# A nanobody against a run of three phenylalanines

One phenylalanine, the middle of three in a row, dominated the site at which a nanobody (VHH) was modelled against a polyhydroxyalkanoic acid system protein from Gammaproteobacteria. The structures here were all computed, and effects on binding were predicted from them rather than measured.

Target sequence, possibly one domain of the protein: MSQISVERSHSLGLETARAKVGALAEKLTRDYGVECRWEGDTLQFSRTGVDGRIEVGEDKVRVDATLGFFFSALSSQIEHEIEKKLDKALQA

Starting nanobody: QVQLVESGGGLVQAGGSLRLSCAASGRTFSIKRIGWFRQAPGKEREFVAAISWRGGTTYYADSVKGRFTISRDNAKNTVYLQMNSLKPEDTAVYYCAAIALRPGGGGGDYIVYWGQGTQVTVSS

The predicted pose of the binder on its target:
């Protein structure tokens, strides 16, 4: 079992940041079959062997993900990809 | 690149046993982990069991512990899933999966290979 945590600051404000995370969620659903569900300003996401959430705030976004045993060997690769996609999504 | 071919699926009565095989070919030296997932109709694919390619360490989902055994025949590059005390809830398509080094890449990059799946049906 492996844990991934990534946090980024932003100056977009809550509504804009939430909209950008929502667009990312739609892309993840379309491209990778990830199930996504909002609970307030937190996006829950899951796929076989990967579960996590994206917490959206006024000036920060935080991603936490848990990898099942089989996929834990990929933790560094998955963390790097999360960082890339989050950085891209939060561009002003 | 790695190819995975499952076999051994079929119909079996509850309480029975079945052994699945997963034959690996290609760049098998690059495999780090190999194992089994299953997917029942209308459900997400779920982890069943895995074995480390080196060392032979085994891991099992709680739902199959004590009933299923994963093993490997190094000479044949084949992984087996022995399934005992089968229940109707074990009915699913069983997929072999491997994590292996990406061909031609620098060290540390892994990709996941999947087999085509084999159907296991457990009747009550």
């Amino acid at each position: 079992m492996s844990q991934i945590s990534v946090e980024r600051s932003h100056s977009l404000g809550l509504e804009t940041a939430r909209a950008k995370v929502g667009a990312l969620a739609e892309k993840l659903t379309r491209d990778y079959g990830v199930e996504c569900r909002w609970e307030g300003d937190t996006l829950q996401f899951s796929r076989t062997g990967v579960d996590g959430r994206i917490e959206v705030g006024e000036d920060k976004v935080r991603v936490d993900a848990t990898l099942g045993f089989f996929f834990s060997a990929l933790s560094s690769q998955i963390e790097h990809e999360i960082e890339k996609k989050l950085d891209k999504a939060l561009q002003a | 690149q790695v190819q995975l071919v499952e076999s051994g699926g079929g119909l079996v009565q509850a309480g029975g046993s079945l052994r699945l095989s997963c034959a690996a070919s290609g760049r098998t030296f690059s495999i780090k982990r190999i194992g089994w997932f299953r997917q029942a109709p209308g459900k997400e694919r779920e982890f069943v069991a895995a074995i480390s390619w080196r060392g032979g360490t085994t891991y099992y989902a709680d739902s199959v512990k004590g009933r299923f055994t994963i093993s490997r025949d190094n000479a044949k590059n084949t992984v087996y899933l022995q399934m005992n005390s089968l229940k109707p809830e074990d009915t699913a398509v069983y997929y072999c999966a491997a994590i292996a080094l990406r061909p031609g890449g620098g060290g540390g990059d892994y990709i996941v290979y999947w087999g085509q799946g084999t159907q296991v049906t457990v009747s009550s």

That phenylalanine was the target's F70, surrounded at the outset by the binder's R33, F37, F47, A97 and I99. Numbering ran sequentially along each chain, following no antibody scheme. Every substitution was made in the binder, and each design was compared with its parent, the best design up to that point.

## The phenylalanines and their neighbours

The first design, R33->M, replaced a CDR1 arginine that lay against the target's F69, F70 and A73 and hydrogen-bonded to S72 and the F69 backbone. According to the model, it likely diminished binding, and it was dropped. Methionine touched only F70, while the binder's K32 and A50 lost hold of the target's A73 and F69. The forfeited hydrogen bonds and packing apparently went uncompensated.

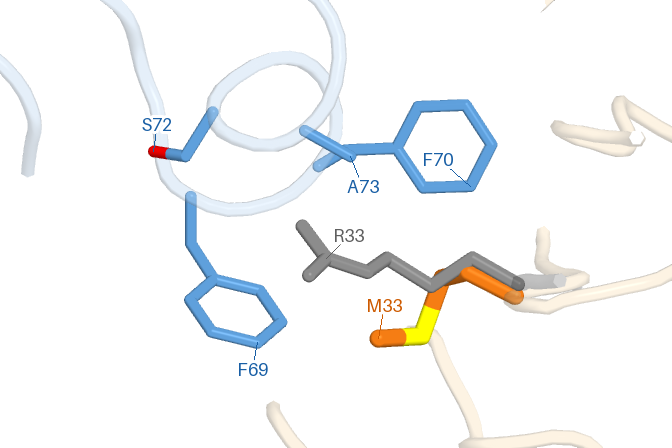
R33->M beside the target's F69, F70, S72 and A73, with the old side chain gray, the new one orange and target residues blue. Here and below, any dashes link polar atoms that lie close in one sampled model; the text follows the consensus of the predictions, so the two can differ.

R33->M/D109->I/Y110->F joined the same substitution to two in CDR3. There D109 had grazed the target's Q77, and Y110 had rested on L74 with a backbone hydrogen bond to Q77. The predicted call was enhanced binding, and this design became the parent.

The pose shifted, with M33 meeting the target's F70 and A73. I109 lay along the target's Y32, Q77, I78 and E81, its backbone hydrogen-bonded to Y32, and F110 nestled among Y32, F71, L74 and I78. Since R33->M had lost ground alone, the gain probably depended on the CDR3 pair, whose nonpolar side chains suited this largely hydrophobic surface. Their individual shares were unresolved.

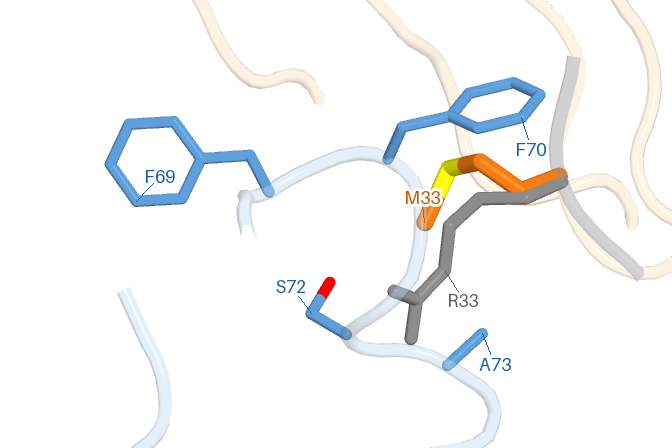
R33->M near the target's F69, F70, S72 and A73, with the old binder laid onto the new pose.

I99->V shortened a CDR3 side chain that touched the target's F70, F71 and L74. Predicted binding improved, and the design became the parent. Valine kept the same partners, so the contacts did not explain the gain.

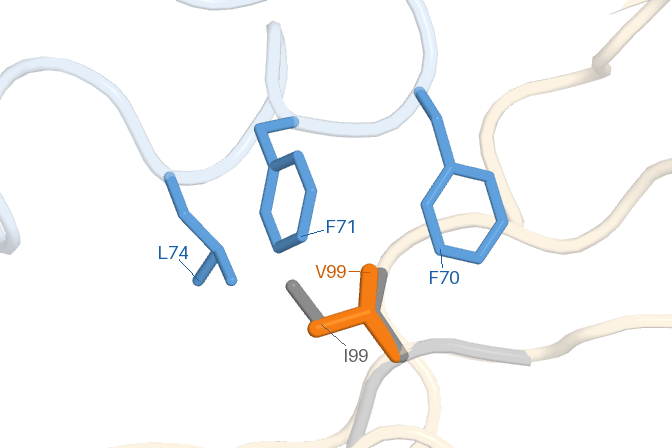
I99->V against the target's F70, F71 and L74.

## CDR1, CDR2 and the surfaces they faced

In F29->S/M33->S/I109->G, F29 had made no lasting contact, M33 had touched the target's F70, S72 and A73, and I109 had spanned Y32, Q77, I78 and E81. The predicted advantage went heavily to the parent. No reliable pose emerged, plausibly because nonpolar packing was removed in two separate places.

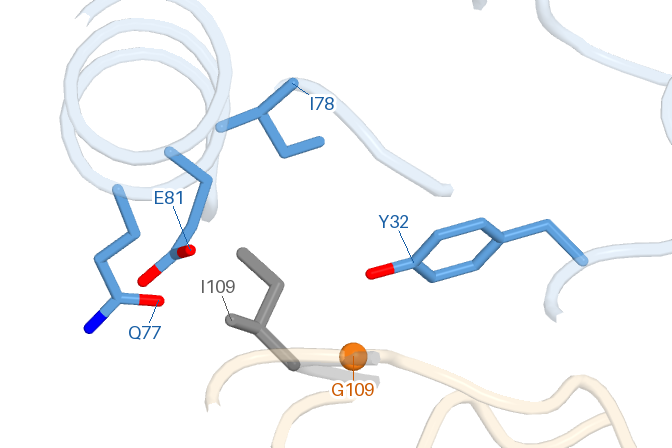
I109->G beside the target's Y32, Q77, I78 and E81.

M33->E/G35->D/Y59->H altered that methionine, a glycine just brushing the target's F70, and a CDR2 tyrosine resting on F69 and S72. Were it adopted, the target was expected to be held far more weakly. The model could not place the binder with confidence. Carboxylates are costly to strip of water, and two beside F70 may have been the main burden.

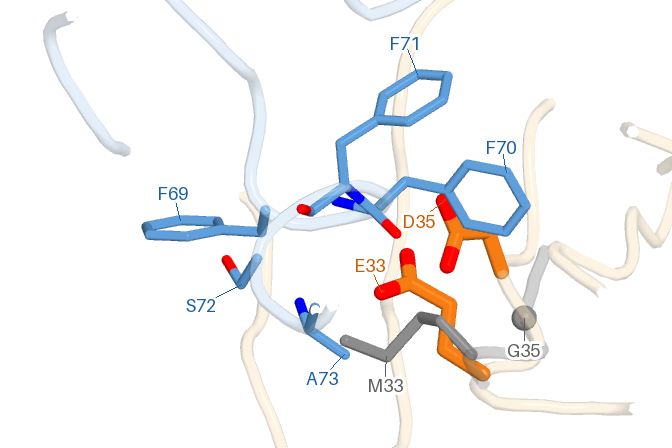
M33->E and G35->D near the target's F69, F70, F71, S72 and A73, with the variant laid onto the earlier pose.

I34->W/Y59->N/A97->Y involved I34, in marginal contact with the target's F70, along with Y59 on F69 and S72, and A97 directly against F70. The model indicated much weaker binding and settled on no pose. The larger rings may have crowded F70 or the nanobody's own core, while asparagine offered F69 little surface.

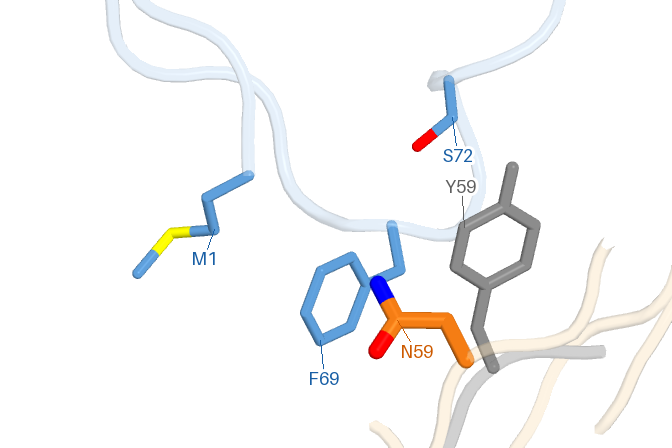
Y59->N near the target's M1, F69 and S72, with the variant laid onto the earlier pose.

## CDR3 along Y32, F71 and L74 of the target

V99->I/I109->V/F110->D changed V99 on the target's F70, F71 and L74, I109 on Y32, Q77, I78 and E81, and F110 amid Y32, F71, L74 and I78. The prediction was sharply reduced binding, with no dependable pose. Aspartate in the ring's hydrophobic niche was the likeliest cause, although restoring I99 also undid an earlier gain.

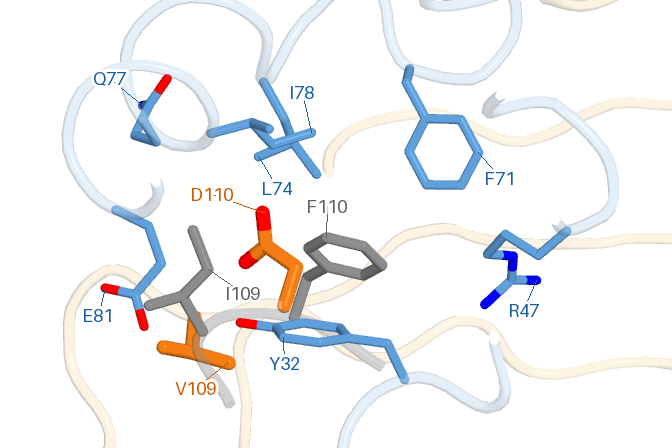
F110->D and I109->V near the target's Y32, F71, L74, Q77, I78 and E81, with the variant laid onto the earlier pose.

V99->L/L101->Q/G108->P changed the same valine, a leucine lying on the target's L74, and a glycine skimming its D31 and Y32. Computed binding improved, and all three substitutions passed into the new parent. L99 and Q101 kept their predecessors' partners, while P108 now pressed against D31 and Y32. Proline may have added surface and stiffened a glycine-rich loop, but its contribution was not isolated.

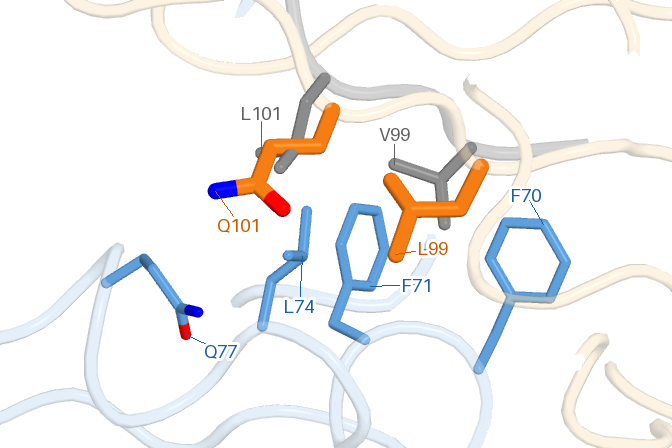
V99->L and L101->Q beside the target's F70, F71, L74 and Q77.

A98->V/F110->L/V112->I replaced A98 at the fringe of the target's F70, F110 in its niche, and V112 on F70 and F71. The modelled comparison strongly favored the parent, and the variant's placement was uncertain. All three side chains remained nonpolar, which suggested that shape mattered as well as hydrophobicity.

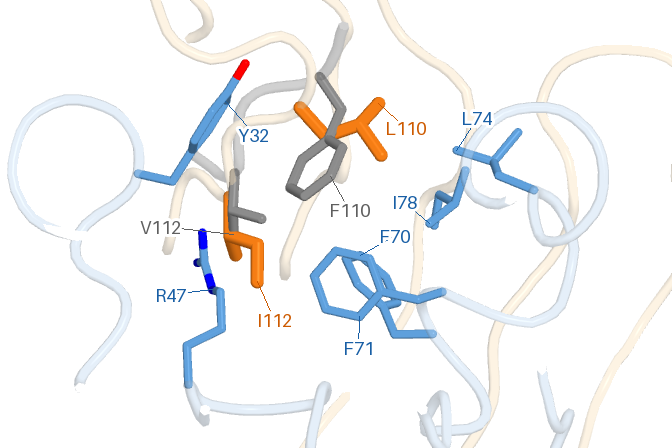
F110->L and V112->I near the target's Y32, R47, F70, F71, L74 and I78.

G105->D/P108->L/F110->W altered a glycine grazing the target's K84, the proline on D31 and Y32, and again F110. With these in place, the predicted hold on the target was far weaker, and no credible pose was found. Tryptophan may have overfilled the niche, or the loop may have lost its shape without the glycine and proline.

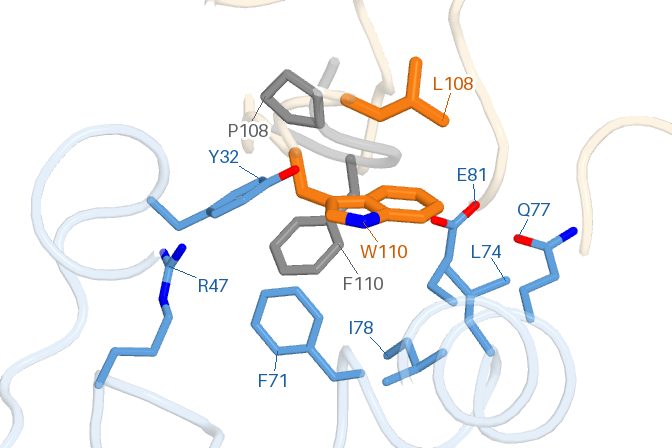
F110->W and P108->L near the target's Y32, F71, L74, Q77, I78 and E81.

In G35->Y/L99->K/G107->P, the glycines had made only glancing contact, G35 with the target's F70 and G107 with E81, while L99 had lain on F70, F71 and L74. By the model's account, binding likely fell steeply, and the pose was unresolved. A charge amid these hydrophobic residues was one plausible cause, and a bulky ring beside F70 another.

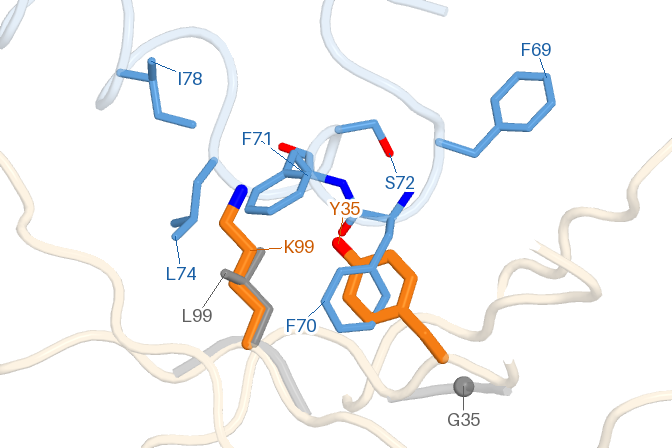
L99->K and G35->Y near the target's F69, F70, F71 and L74, with the variant laid onto the earlier pose.

Q101->V replaced only the glutamine resting on the target's L74. The predicted verdict was greatly reduced binding. Valine scarcely reached L74 or Q77, and the loop's contacts rearranged. P108 left the target's D31 and Y32 for E81, F110 picked up Q77 and E81, and I109 lost its backbone hydrogen bond to Y32. Both glutamine and leucine had reached L74, so a shorter, beta-branched side chain seemingly could not support the loop in the same way.

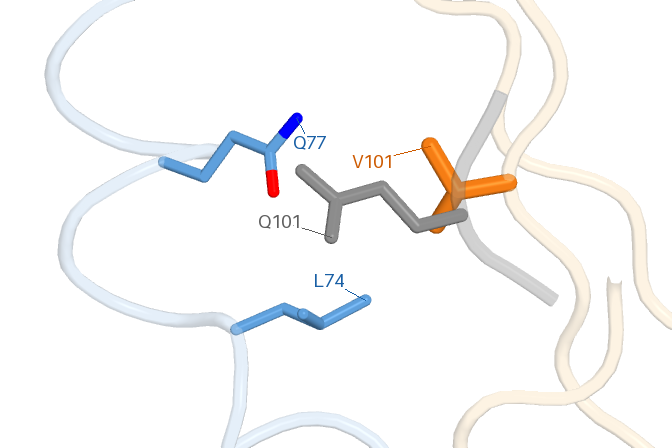
Q101->V beside the target's L74 and Q77.

M33->D/L99->K/P108->G replaced M33 on the target's F70 and A73, L99 on F70, F71 and L74, and P108 on D31 and Y32. Predicted binding dropped severely, leaving no trustworthy pose. Glycine at 108 had been tolerated in earlier parents, so suspicion fell mainly on the charges flanking F70.

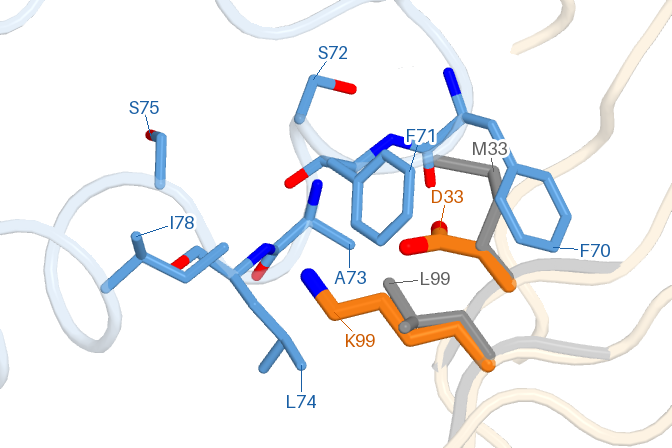
L99->K and M33->D near the target's F70, F71, A73 and L74, with the variant laid onto the earlier pose.

## The rim of the site

K32->I changed a CDR1 lysine of the binder that leaned on the target's L74. The parent held a large predicted advantage, and the variant could not be placed reliably. The contacts did not explain why a nonpolar residue fared so poorly beside leucine, though lysine's reach or its effect on the loop may have mattered.

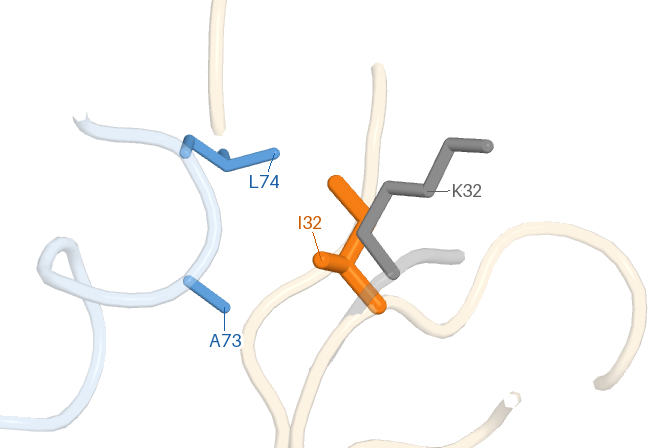
The binder's K32->I beside the target's A73 and L74.

G35->S/G105->Q/P108->R changed the glycines bordering the target's F70 and K84, and the proline on D31 and Y32. If adopted, it was expected to hold the target much more loosely. No convincing pose formed, even though arginine could in principle pair with D31. Crowding near F70 or a changed CDR3 conformation may have been responsible.

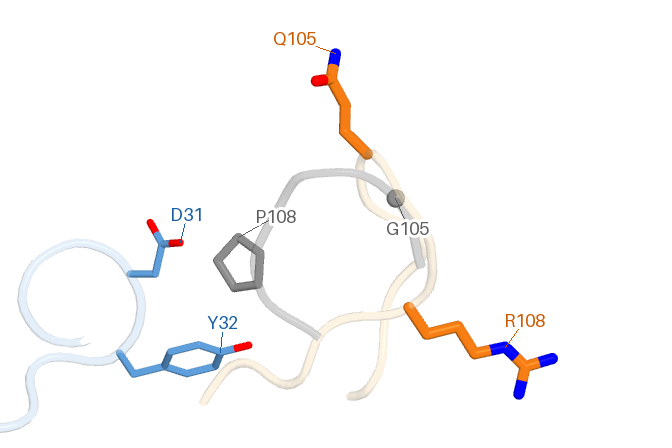
P108->R and G105->Q, with the target's D31 and Y32 drawn and the variant laid onto the earlier pose.

Q101->L/G106->A/P108->N altered Q101 on the target's L74, G106 just touching K85, and P108 on D31 and Y32. The model suggested diminished binding, so the parent stood. L101 still met L74, and A106 had no steady partner. N108 kept the proline's partners and added a hydrogen bond to the D31 backbone, which apparently did not offset other costs, perhaps including a floppier loop.

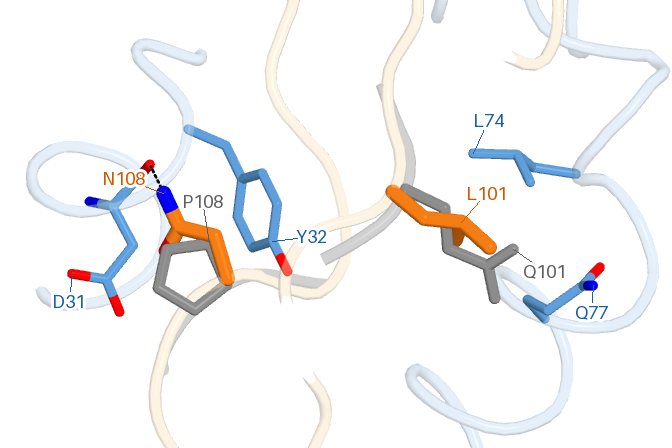
P108->N and Q101->L near the target's D31, Y32, L74 and Q77.

Y59->K replaced the CDR2 tyrosine lying against the target's F69. The call from the computation was much reduced binding, without a well-defined pose. A flexible, charged chain was presumably a poor substitute for ring-to-ring packing.

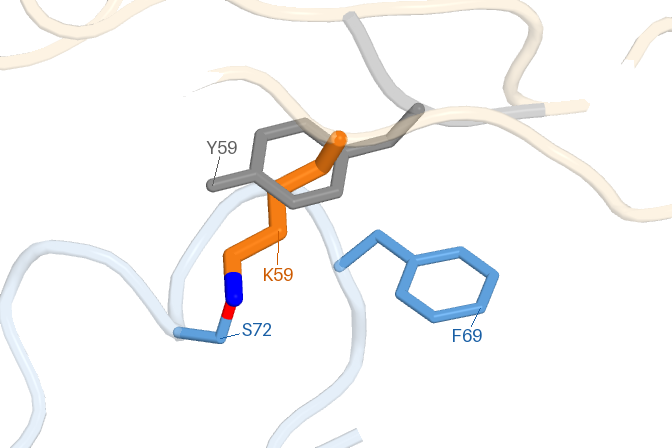
Y59->K beside the target's F69 and S72.

Y59->Q put a neutral amide in place of the same ring on the target's F69. Predicted binding again fell steeply, and the pose was uncertain. Charge alone therefore seemed not to explain the lysine result, and loss of the tyrosine's broad aromatic face fitted every replacement tried here.

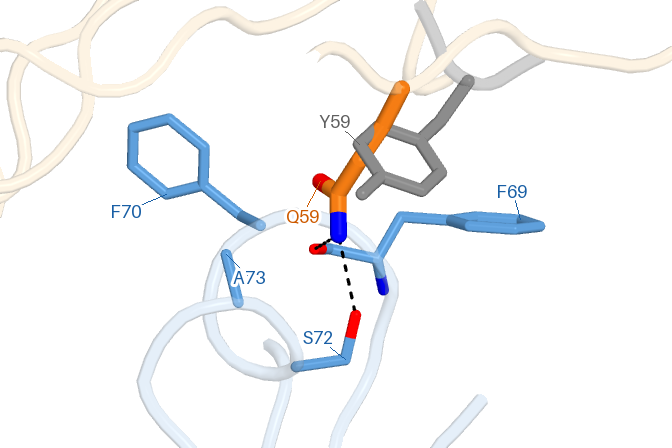
Y59->Q near the target's F69, F70, S72 and A73.

## What the target asked of a binder

The best design overall carried R33->M/I99->L/L101->Q/G108->P/D109->I/Y110->F. It had a confidently modelled interface and was predicted to bind far better than the starting nanobody.

Its sequence: QVQLVESGGGLVQAGGSLRLSCAASGRTFSIKMIGWFRQAPGKEREFVAAISWRGGTTYYADSVKGRFTISRDNAKNTVYLQMNSLKPEDTAVYYCAALAQRPGGGGPIFIVYWGQGTQVTVSS

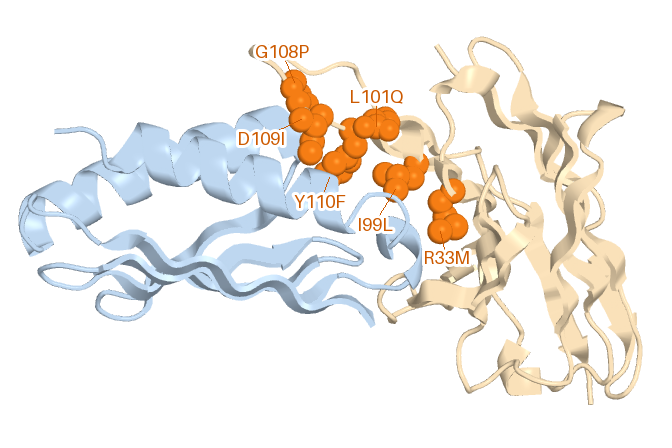
The final complex, with the target pale blue, the binder pale orange and side chains that differ from the start as orange spheres.

The predictions favored a close, uncharged enclosure for the target's F70, supplied by the binder's M33, F37, F47, A97, L99 and V112. Position 99 suited an aliphatic side chain, whereas methionine at 33 was favored only alongside the substitutions at 109 and 110. The target's F69 was best met by the ring of Y59, with F47 also in contact.

On the other side of the site, the predictions favored phenylalanine at 110 among the target's Y32, F71, L74 and I78. Beside it they favored I109 and P108, with the backbone of 109 hydrogen-bonded to Y32. The target's L74 was best flanked by the binder's long K32 and Q101, where single beta-branched replacements were very costly, as were K and Q at 59.

Combined substitutions gave less certain grounds for avoiding charges beside the phenylalanines, bulk at G35 or A97, and resizing of F110. Overall, the predictions favored nonpolar side chains of fitting shape at the centre, with long, polar-tipped ones retained at the rim.